# What an EndoU domain asks of a minibinder

Target, the EndoU domain-containing protein from Bacillota: MLEQLEHTESFRENTVKHIFEGEVRRRQAKGYHYVNIEGTAGEAIPDTRVDLGNGVYEVDVKVNGVIKHAKSTIFPDTMSPQEVVDVINEAYNNREYIEGTRNTYSGTAKNGIKIDMFLDKNGKIISAFPSQNQ

Starting binder, a 63-residue minibinder: DLLRLHEEAKAFAFEQARRRGASARAFKRIRQYLNMLHDDDDEPFIEIAGDRDFIVRLVKAFQ

The two are predicted to dock like this:
């Protein structure tokens, strides 16, 4: 399923896993921004959801049983994983630098979802997720 | 630990914003951005906790 995703040439090698499954590094949970895949290491914690608009919500999550310190913003459950990749690419193509940050950019997909992203020095997407301000 | 360093960096950022008379919107932007950094790898976290000049510049930019 995730290995069949197309249009990931602007993503770093681990970015798909980071977004769709989450990671644990130094005992801290990272990522996990799409919940509508069964059997991932990531899980949303019930009853912590807050809707943000445009079908986007934020929720407490855990990855392999490790609770993430900050809520994750979540792409709408009505979108497929490939649609999530496609809207990230749309936002990437119209991204603007957020002044005062090291490497943070924001863009807007055609469906109106605002997406924040971290880029590496080569311009590859380290992570991308819905903005808290929809 | 990394969580303690993150909380200390947020506390410093909020004190800097308060001294500068930041609006409620500016405080919200600063909090949201610092929380968002949990999504990146550990390097930005460690750099932010150890770089108070960066935090001041961030606070000024987010005013």
């Amino acid at each position: 399923m995730l290995e069949q995703l197309e249009h990931t040439e602007s993503f770093r090698e681990n970015t798909v896993k980071h977004i769709f499954e989450g990671e644990v590094r130094r005992r801290q949970a990272k990522g996990y921004h799409y919940v509508n895949i069964e059997g991932t290491a990531g899980e949303a914690i019930p009853d912590t959801r807050v809707d943000l608009g445009n079908g986007v919500y934020e929720v407490d999550v855990k990855v392999n049983g490790v609770i993430k310190h900050a809520k994750s913003t979540i792409f709408p459950d009505t979108m497929s994983p490939q649609e999530v990749v496609d809207v990230i690419n749309e936002a990437y193509n119209n991204r603007e630098y957020i002044e005062g940050t090291r490497n943070t950019y924001s863009g807007t997909a055609k469906n109106g979802i605002k997406i924040d992203m971290f880029l590496d020095k080569n311009g590859k997407i380290i992570s991308a997720f819905p903005s808290q301000n929809q | 630990d990394l969580l303690r360093l993150h909380e200390e960096a947020k506390a410093f950022a909020f004190e800097q914003a308060r001294r500068r008379g930041a609006s409620a919107r500016a405080f919200k932007r600063i909090r949201q951005y610092l929380n968002m950094l949990h999504d990146d790898d550990d390097e930005p976290f460690i750099e932010i906790a150890g770089d108070r000049d960066f935090i001041v510049r961030l606070v000024k930019a987010f005013q």

All structures here are modelled, and whether a substitution raises, lowers or preserves binding was likewise judged by computation, not measured.

## The end of helix 2 and the loop that follows

What happens when the template, meaning the best design so far, takes p.Gln32Arg in helix 2, p.Asp40Asn in the next loop and p.Phe54Leu in helix 4?

Result: The predicted effect is strongly negative, and the template stays as it is. There, Gln32 touches the target's Gln132 and hydrogen-bonds to its Asn133, Asp40 lies against Phe118, and Phe54 covers Thr101 and Arg102. The model cannot place this candidate reliably, so its new contacts are unreadable. Losing the aromatic ring at 54 may contribute, but the three substitutions cannot be separated.

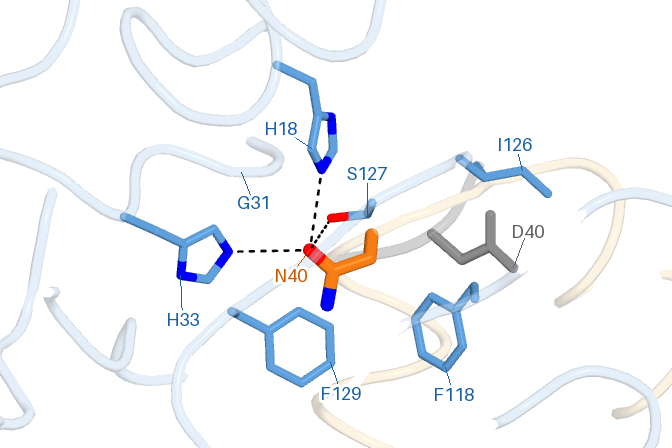
Close-up of p.Asp40Asn, with the old side chain in gray, the new one in orange and target residues, including Phe118, Phe129 and His33, in blue. Dashes in these pictures mark polar contacts in a single prediction; some don't hold up in repeat predictions, and the text doesn't count them.

Does the same region respond differently to p.Gln32Asn in helix 2 with p.Asp40Leu in the loop?

Result: This candidate is superior by the score and becomes the template. Asn32 keeps the contact with the target's Gln132 but gives up the hydrogen bond to Asn133. Leu40 still meets Phe118, and its backbone now hydrogen-bonds to the target's Lys30. A nonpolar side chain plausibly suits Phe118 better than a charged one. Nearby, the binder's Met36 gains Asp116, while Leu37 loses Phe118.

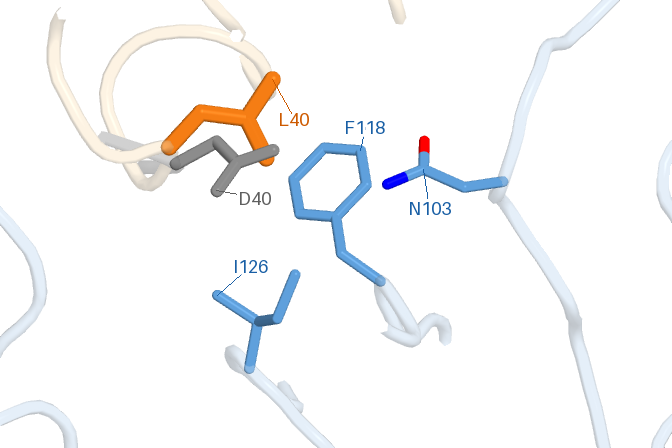
Close-up of p.Asp40Leu with the target's Asn103, Phe118 and Ile126.

What does p.Pro44Ser do on its own, near the start of helix 3?

Result: The modelled interface improves, and Ser44 is carried forward. Neither Pro44 in the template nor Ser44 in the candidate holds a steady contact with the target. The only listed change is elsewhere, where the binder's Leu2 loses the target's Gln28. The contacts therefore do not explain the gain.

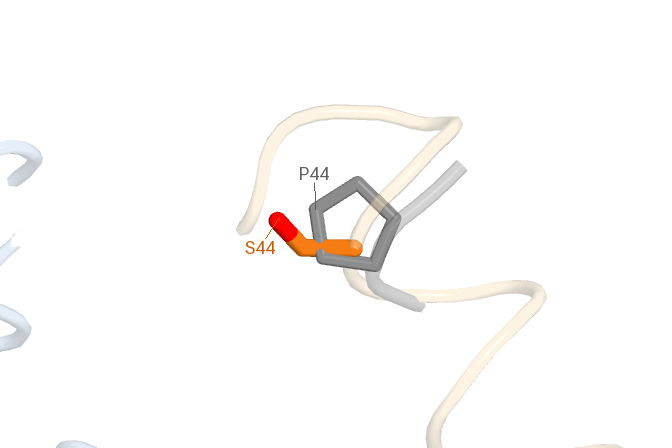
Close-up of p.Pro44Ser, where no target residue is close enough to be drawn.

## Helix 1 beside the face of helix 2

Can the nonpolar side chains be reshaped with p.Leu2Val and p.Leu3Ile in helix 1 and p.Leu37Ala in helix 2?

Result: The candidate is predicted to destabilize the complex strongly, so the template is kept. Val2 retains only a faint touch on the target's Gln28, losing Arg26. Ile3 keeps Gln28 but loses His69. Ala37 still meets Phe118, and the binder's Asp39 even gains a hydrogen bond to His18. Ala offers less nonpolar surface than Leu, which may contribute, but the substitutions were made together and their shares are unknown.

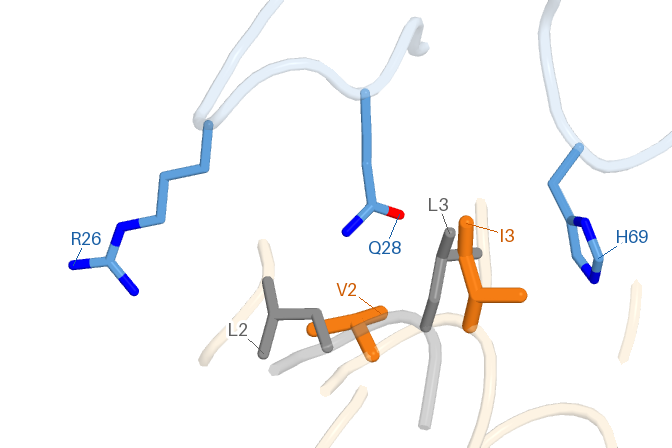
Close-up of p.Leu2Val and p.Leu3Ile with the target's Arg26, Gln28 and His69.

How does the template take p.Leu3Glu in helix 1, p.Asp39Glu at the end of helix 2 and p.Leu40Met in the loop?

Result: It is far inferior by the score, and none of the three is adopted. Glu3 gains a hydrogen bond to the target's His69 but loses Gln28. Glu39 keeps the salt bridge with Lys68 and the hydrogen bond to His33, yet loses the bond to the backbone of Gly31. Met40 still touches Phe118, without the backbone hydrogen bond to Lys30 seen with Leu40. Glu carries the same charge as Asp but is longer, which may fit this site less well.

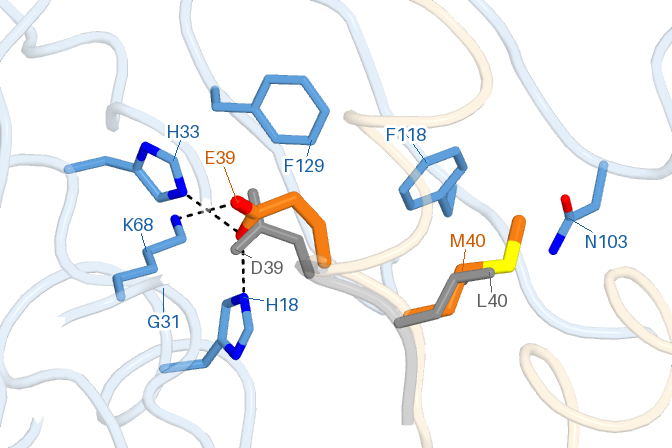
Close-up of p.Asp39Glu and p.Leu40Met with target residues including His33, Lys68, Phe118 and Phe129.

What if polar side chains enter through p.Leu3His in helix 1, p.Asn32Thr in helix 2 and p.Leu58Gln in helix 4?

Result: The modelled interface deteriorates markedly, and the template does not change. His3 keeps the target's His69 but loses Gln28. Thr32 holds on to Gln132, and Gln58 settles against Gly100 while losing a slight touch on Thr101. The binder's Tyr33, though unaltered, loses its hydrogen bond to Thr104 and its contact with Phe118. Replacing nonpolar Leu with polar side chains may be part of the cause, but no single substitution can be blamed.

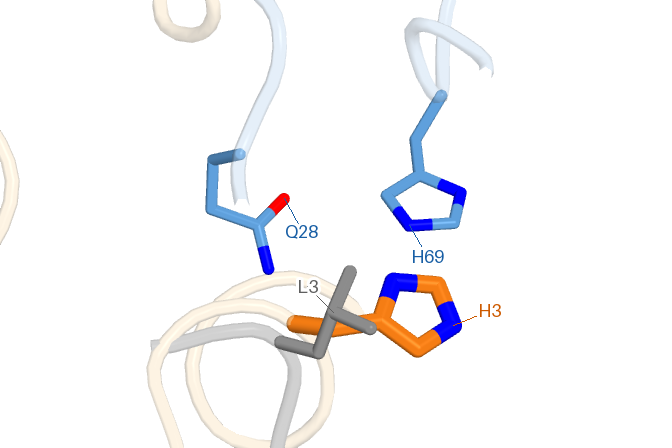
Close-up of p.Leu3His with the target's Gln28 and His69.

Does helix 2 need its tyrosine hydroxyl, as p.Tyr33Phe together with p.Leu37Ile might show?

Result: A large negative effect is predicted, and Tyr33 and Leu37 both stay. Tyr33 touches the target's Thr101, Thr104 and Phe118 and hydrogen-bonds to Thr104; Phe33 keeps only Thr101. Ile37 grazes Phe118 much as Leu37 does. Phe has no hydroxyl, which accounts for the missing hydrogen bond. Whether that bond decides the outcome is uncertain, because position 37 changed too.

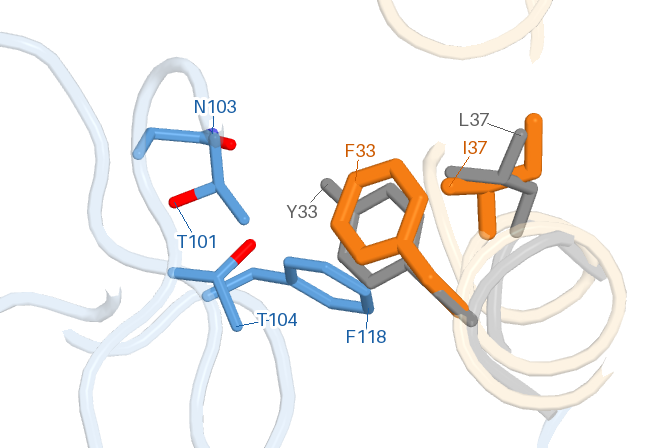
Close-up of p.Tyr33Phe and p.Leu37Ile with the target's Thr101, Asn103, Thr104 and Phe118.

## Helix 2 and the helix 4 side

What follows from p.Asn32Gln in helix 2, p.Ala49Leu in helix 3 and p.Ala61Asp in helix 4?

Result: The candidate is predicted to stabilize the complex, and all three substitutions enter the template. Gln32 keeps the target's Gln132 and regains the hydrogen bond to Asn133, plausibly because its side chain is longer than that of Asn. Residue 49 has no steady target contact before or after. Asp61 makes a firmer contact with Gly100 than Ala61 did. Tyr33 of the binder loses Thr104 and Phe118 here as well, so those contacts are not indispensable to a better score. Credit among the three remains open.

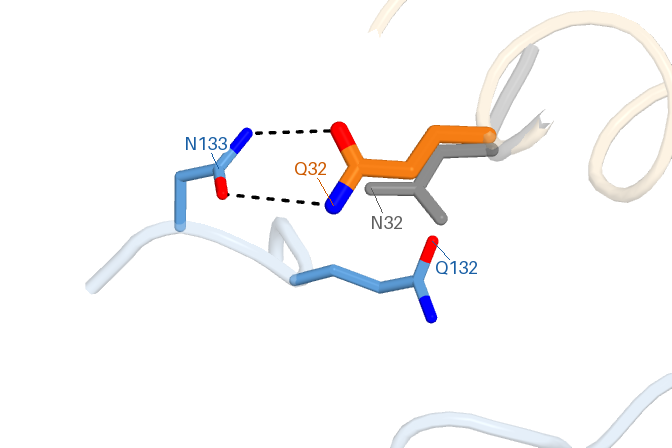
Close-up of p.Asn32Gln with the target's Gln132 and Asn133.

Can charge replace nonpolar surface, with p.Leu3Glu in helix 1 and p.Met36Arg in helix 2?

Result: By the score, this is far inferior, and the template is retained. Glu3 still touches the target's His69, as Leu3 does. Met36 lies against both Phe118 and Phe129, whereas Arg36 keeps only Phe129. A charged side chain is probably a poor exchange for a nonpolar one beside these aromatic residues, though Glu3 may share the blame. The binder's Asp39 also loses Phe129.

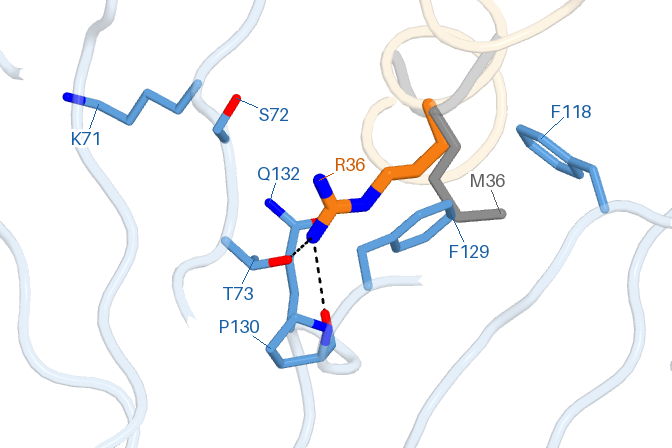
Close-up of p.Met36Arg with target residues including Phe118, Phe129 and Gln132.

Would an acid serve better beside the target's arginine, as p.Phe54Glu alone in helix 4 tests?

Result: The predicted effect is strongly negative, and Phe54 remains. Phe54 covers the target's Thr101 and Arg102. Glu54 does form a salt bridge with Arg102, but it loses Thr101, and the binder's Asp51 loses its own salt bridge with the same arginine. The likely lesson is that the new charge pair merely replaces an old one, while the aromatic contact is lost. Since this is a single substitution, the outcome belongs to position 54.

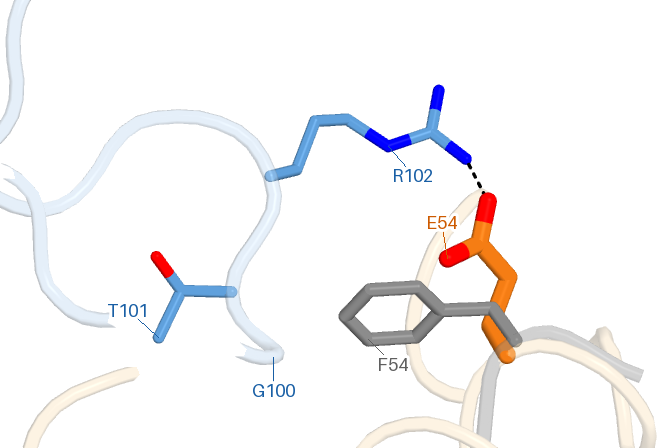
Close-up of p.Phe54Glu with the target's Gly100, Thr101 and Arg102.

How much depends on the acids, when p.Asp39Gln in helix 2 joins p.Ile48Glu in helix 3 and p.Asp51Tyr in the loop before helix 4?

Result: The modelled interface deteriorates severely, so the template goes on unaltered. In it, Asp39 forms a salt bridge with the target's Lys68 and hydrogen bonds to His33 and the backbone of Gly31. Ile48 rests on Arg102, and Asp51 pairs with that arginine through a salt bridge. The candidate has no dependable placement, so its contacts cannot be compared. Neutral Gln and Tyr cannot form those salt bridges, a plausible but unisolated reason.

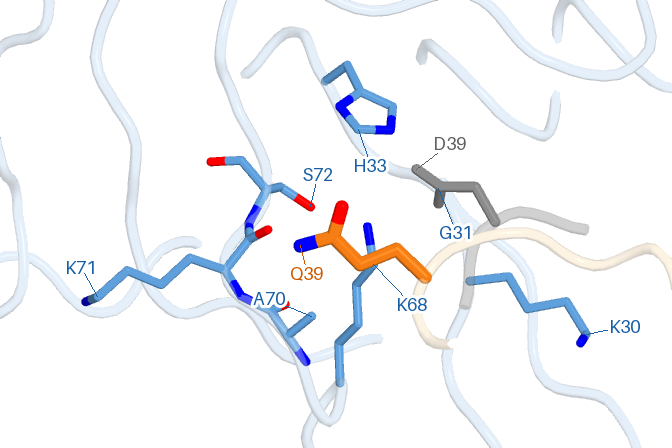
Close-up of p.Asp39Gln, laid onto the earlier design's pose, with target residues including Gly31, His33 and Lys68.

## Helix 3 and the outer edge of helix 4

What do p.Leu34Phe in helix 2 and p.Phe45Arg in helix 3 bring?

Result: The predicted effect is positive, and both substitutions join the template. Residue 34 has no steady target contact with either side chain. Phe45 has none either, but Arg45 hydrogen-bonds to the target's Gln28. That polar pairing may explain the gain, even though Arg45 also sits near the like charge of Lys30. Phe34 could still contribute in a way the contacts do not show.

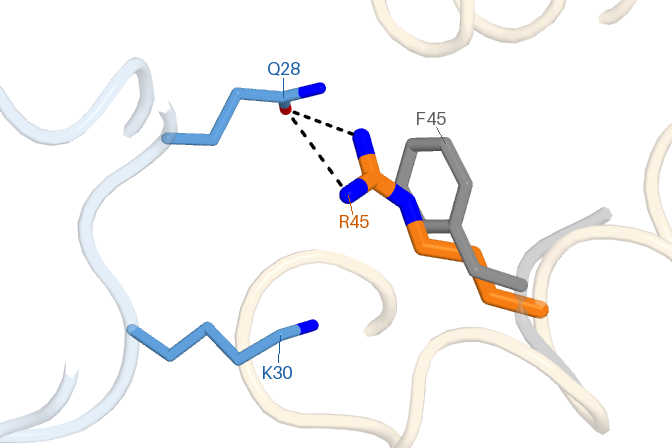
Close-up of p.Phe45Arg with the target's Gln28 and Lys30.

Is a trade in size useful, with p.Met36Val in helix 2 and p.Ile48Trp in helix 3?

Result: This candidate is predicted to destabilize the complex, plainly but less drastically than many others, and the template holds. Val36 keeps the target's Phe118 and Phe129 but loses Asp116. Trp48 keeps Arg102 and adds Asn103. Elsewhere, the binder's Leu40 loses Ile126 and Asp39 loses Phe129. Val is smaller than Met and may fill the site less well; the added Trp contact does not make up the difference.

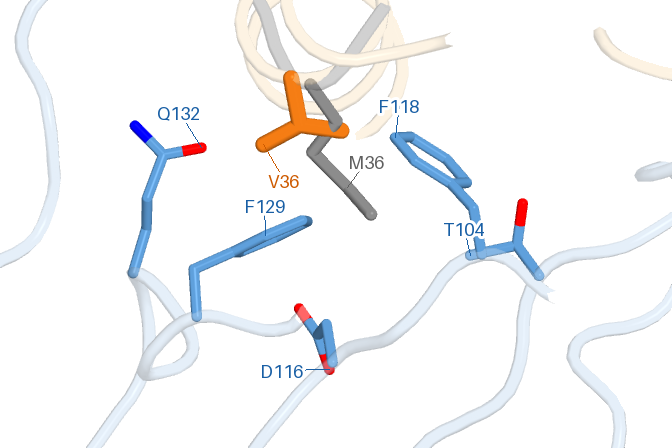
Close-up of p.Met36Val with target residues including Asp116, Phe118 and Phe129.

Does the edge of the binder care about p.Glu43Lys in helix 3 and p.Leu58Met in helix 4?

Result: The score is essentially unchanged, and the template is not replaced. Residue 43 has no steady target contact, whether acidic or basic. Leu58 touches the target's Thr101, while Met58 touches Gly100 instead. Both side chains are nonpolar, which may be why the exchange costs little.

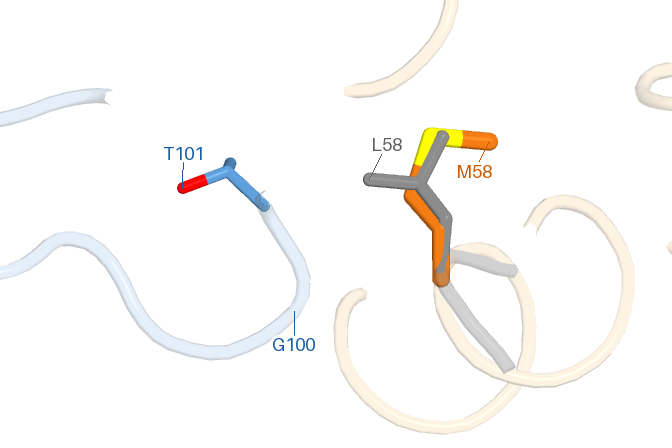
Close-up of p.Leu58Met with the target's Gly100 and Thr101.

What becomes of the template with p.Gln32Glu and p.Asp39Tyr in helix 2 and p.Glu47Ala in helix 3?

Result: A strongly negative effect is predicted, and all three original residues stay. Gln32 contacts the target's Gln132 and hydrogen-bonds to Asn133, Asp39 holds Lys68, His33 and the Gly31 backbone, and Glu47 only grazes Arg102. The candidate's own placement is too uncertain to read. Tyr cannot supply the negative charge that pairs with Lys68, a likely contributor, though the test does not isolate it.

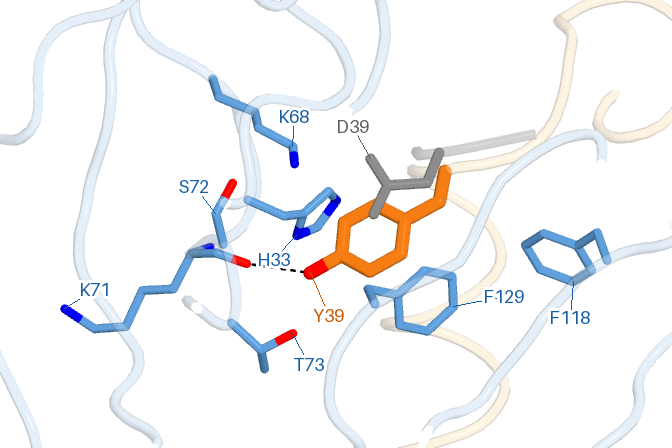
Close-up of p.Asp39Tyr with target residues including His33, Lys68, Phe118 and Phe129.

Does the length of an acid matter in p.Glu43Asp in helix 3 and p.Asp61Glu in helix 4?

Result: Predicted binding is preserved, and the template stands. Position 43 again lacks a steady target contact. Glu61 keeps the target's Gly100 and adds Glu99, whose like charge is unfavorable. That drawback may offset the extra contact.

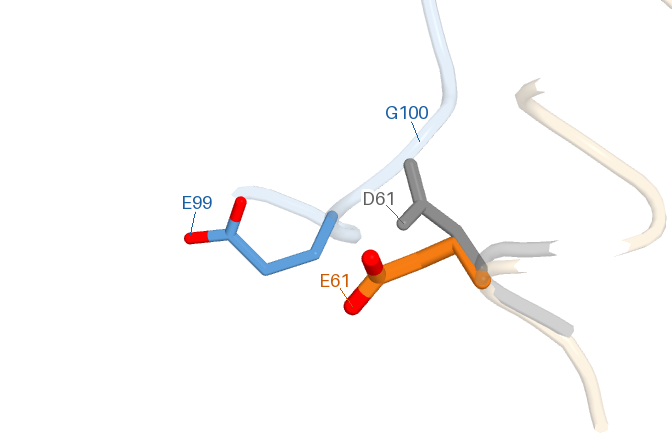
Close-up of p.Asp61Glu with the target's Glu99 and Gly100.

And if p.Asp61Glu in helix 4 is combined with p.Leu2Val in helix 1 and p.Glu47Gln in helix 3?

Result: The modelled interface is neither better nor worse to any meaningful degree, so the template is kept. Val2 makes the same faint contacts with the target's Arg26 and Gln28 as Leu2, and Gln47 grazes Arg102 just as Glu47 does. Glu61 again touches Gly100 and Glu99, close to the latter's like charge. Such small changes in contact fit a neutral outcome.

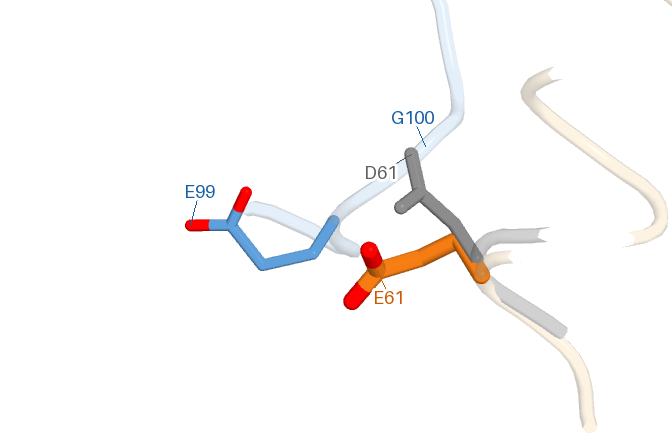
Close-up of p.Asp61Glu, from the candidate with p.Leu2Val and p.Glu47Gln, with the target's Glu99 and Gly100.

## The assembled interface

The template is now the overall best design, predicted to be far superior to the starting binder, with a confidently modelled interface. It differs from the start by p.Leu34Phe, p.Asp40Leu, p.Pro44Ser, p.Phe45Arg, p.Ala49Leu and p.Ala61Asp.

Final binder: DLLRLHEEAKAFAFEQARRRGASARAFKRIRQYFNMLHDLDDESRIEILGDRDFIVRLVKDFQ

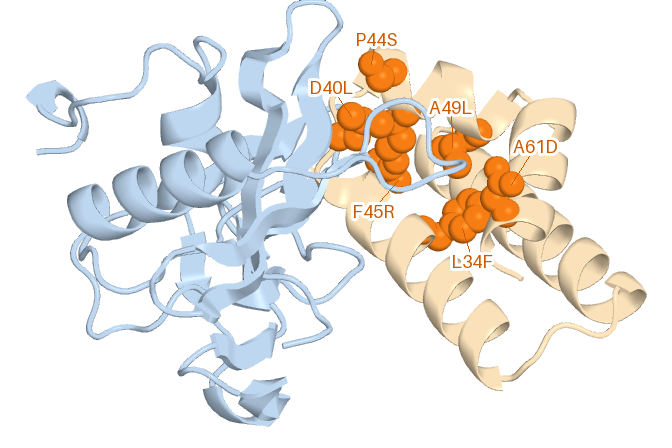
The whole final complex, with the target in pale blue, the binder in pale orange and the side chains that differ from the start as orange spheres.

## What this target wants from a binder

The predictions favor a nonpolar center on helix 2 and its loop. Met36, Leu37 and Leu40 of the binder meet the target's Phe118, and Met36 also reaches Phe129. Charged, shorter or reshaped replacements here all appear in losing candidates, though always in company.

Beside that center, they favor Asp at 39, facing the target's Lys68, His33 and Gly31. Glu, Gln and Tyr each accompany large losses. Asp42, never varied, forms salt bridges with Arg26 and Lys30.

Around the target's Thr101 and Arg102, an aromatic residue at 54 is the best-supported choice, because Glu alone fails there. Ile48 and Asp51 also contact Arg102, but their value is less certain.

At the edges, Gln32 suits Gln132 and Asn133, although Asn also appears in an improved design. Leu3 is best left alone, and Arg45 offers Gln28 a hydrogen bond. Ser44 helps for reasons the contacts do not reveal. Positions 43 and 61 tolerate the changes tried in the later template, as does Leu58 when replaced by Met.

Above all, the predictions advise against trading nonpolar or aromatic contacts for charge, and against removing an acid that already pairs with a basic target residue.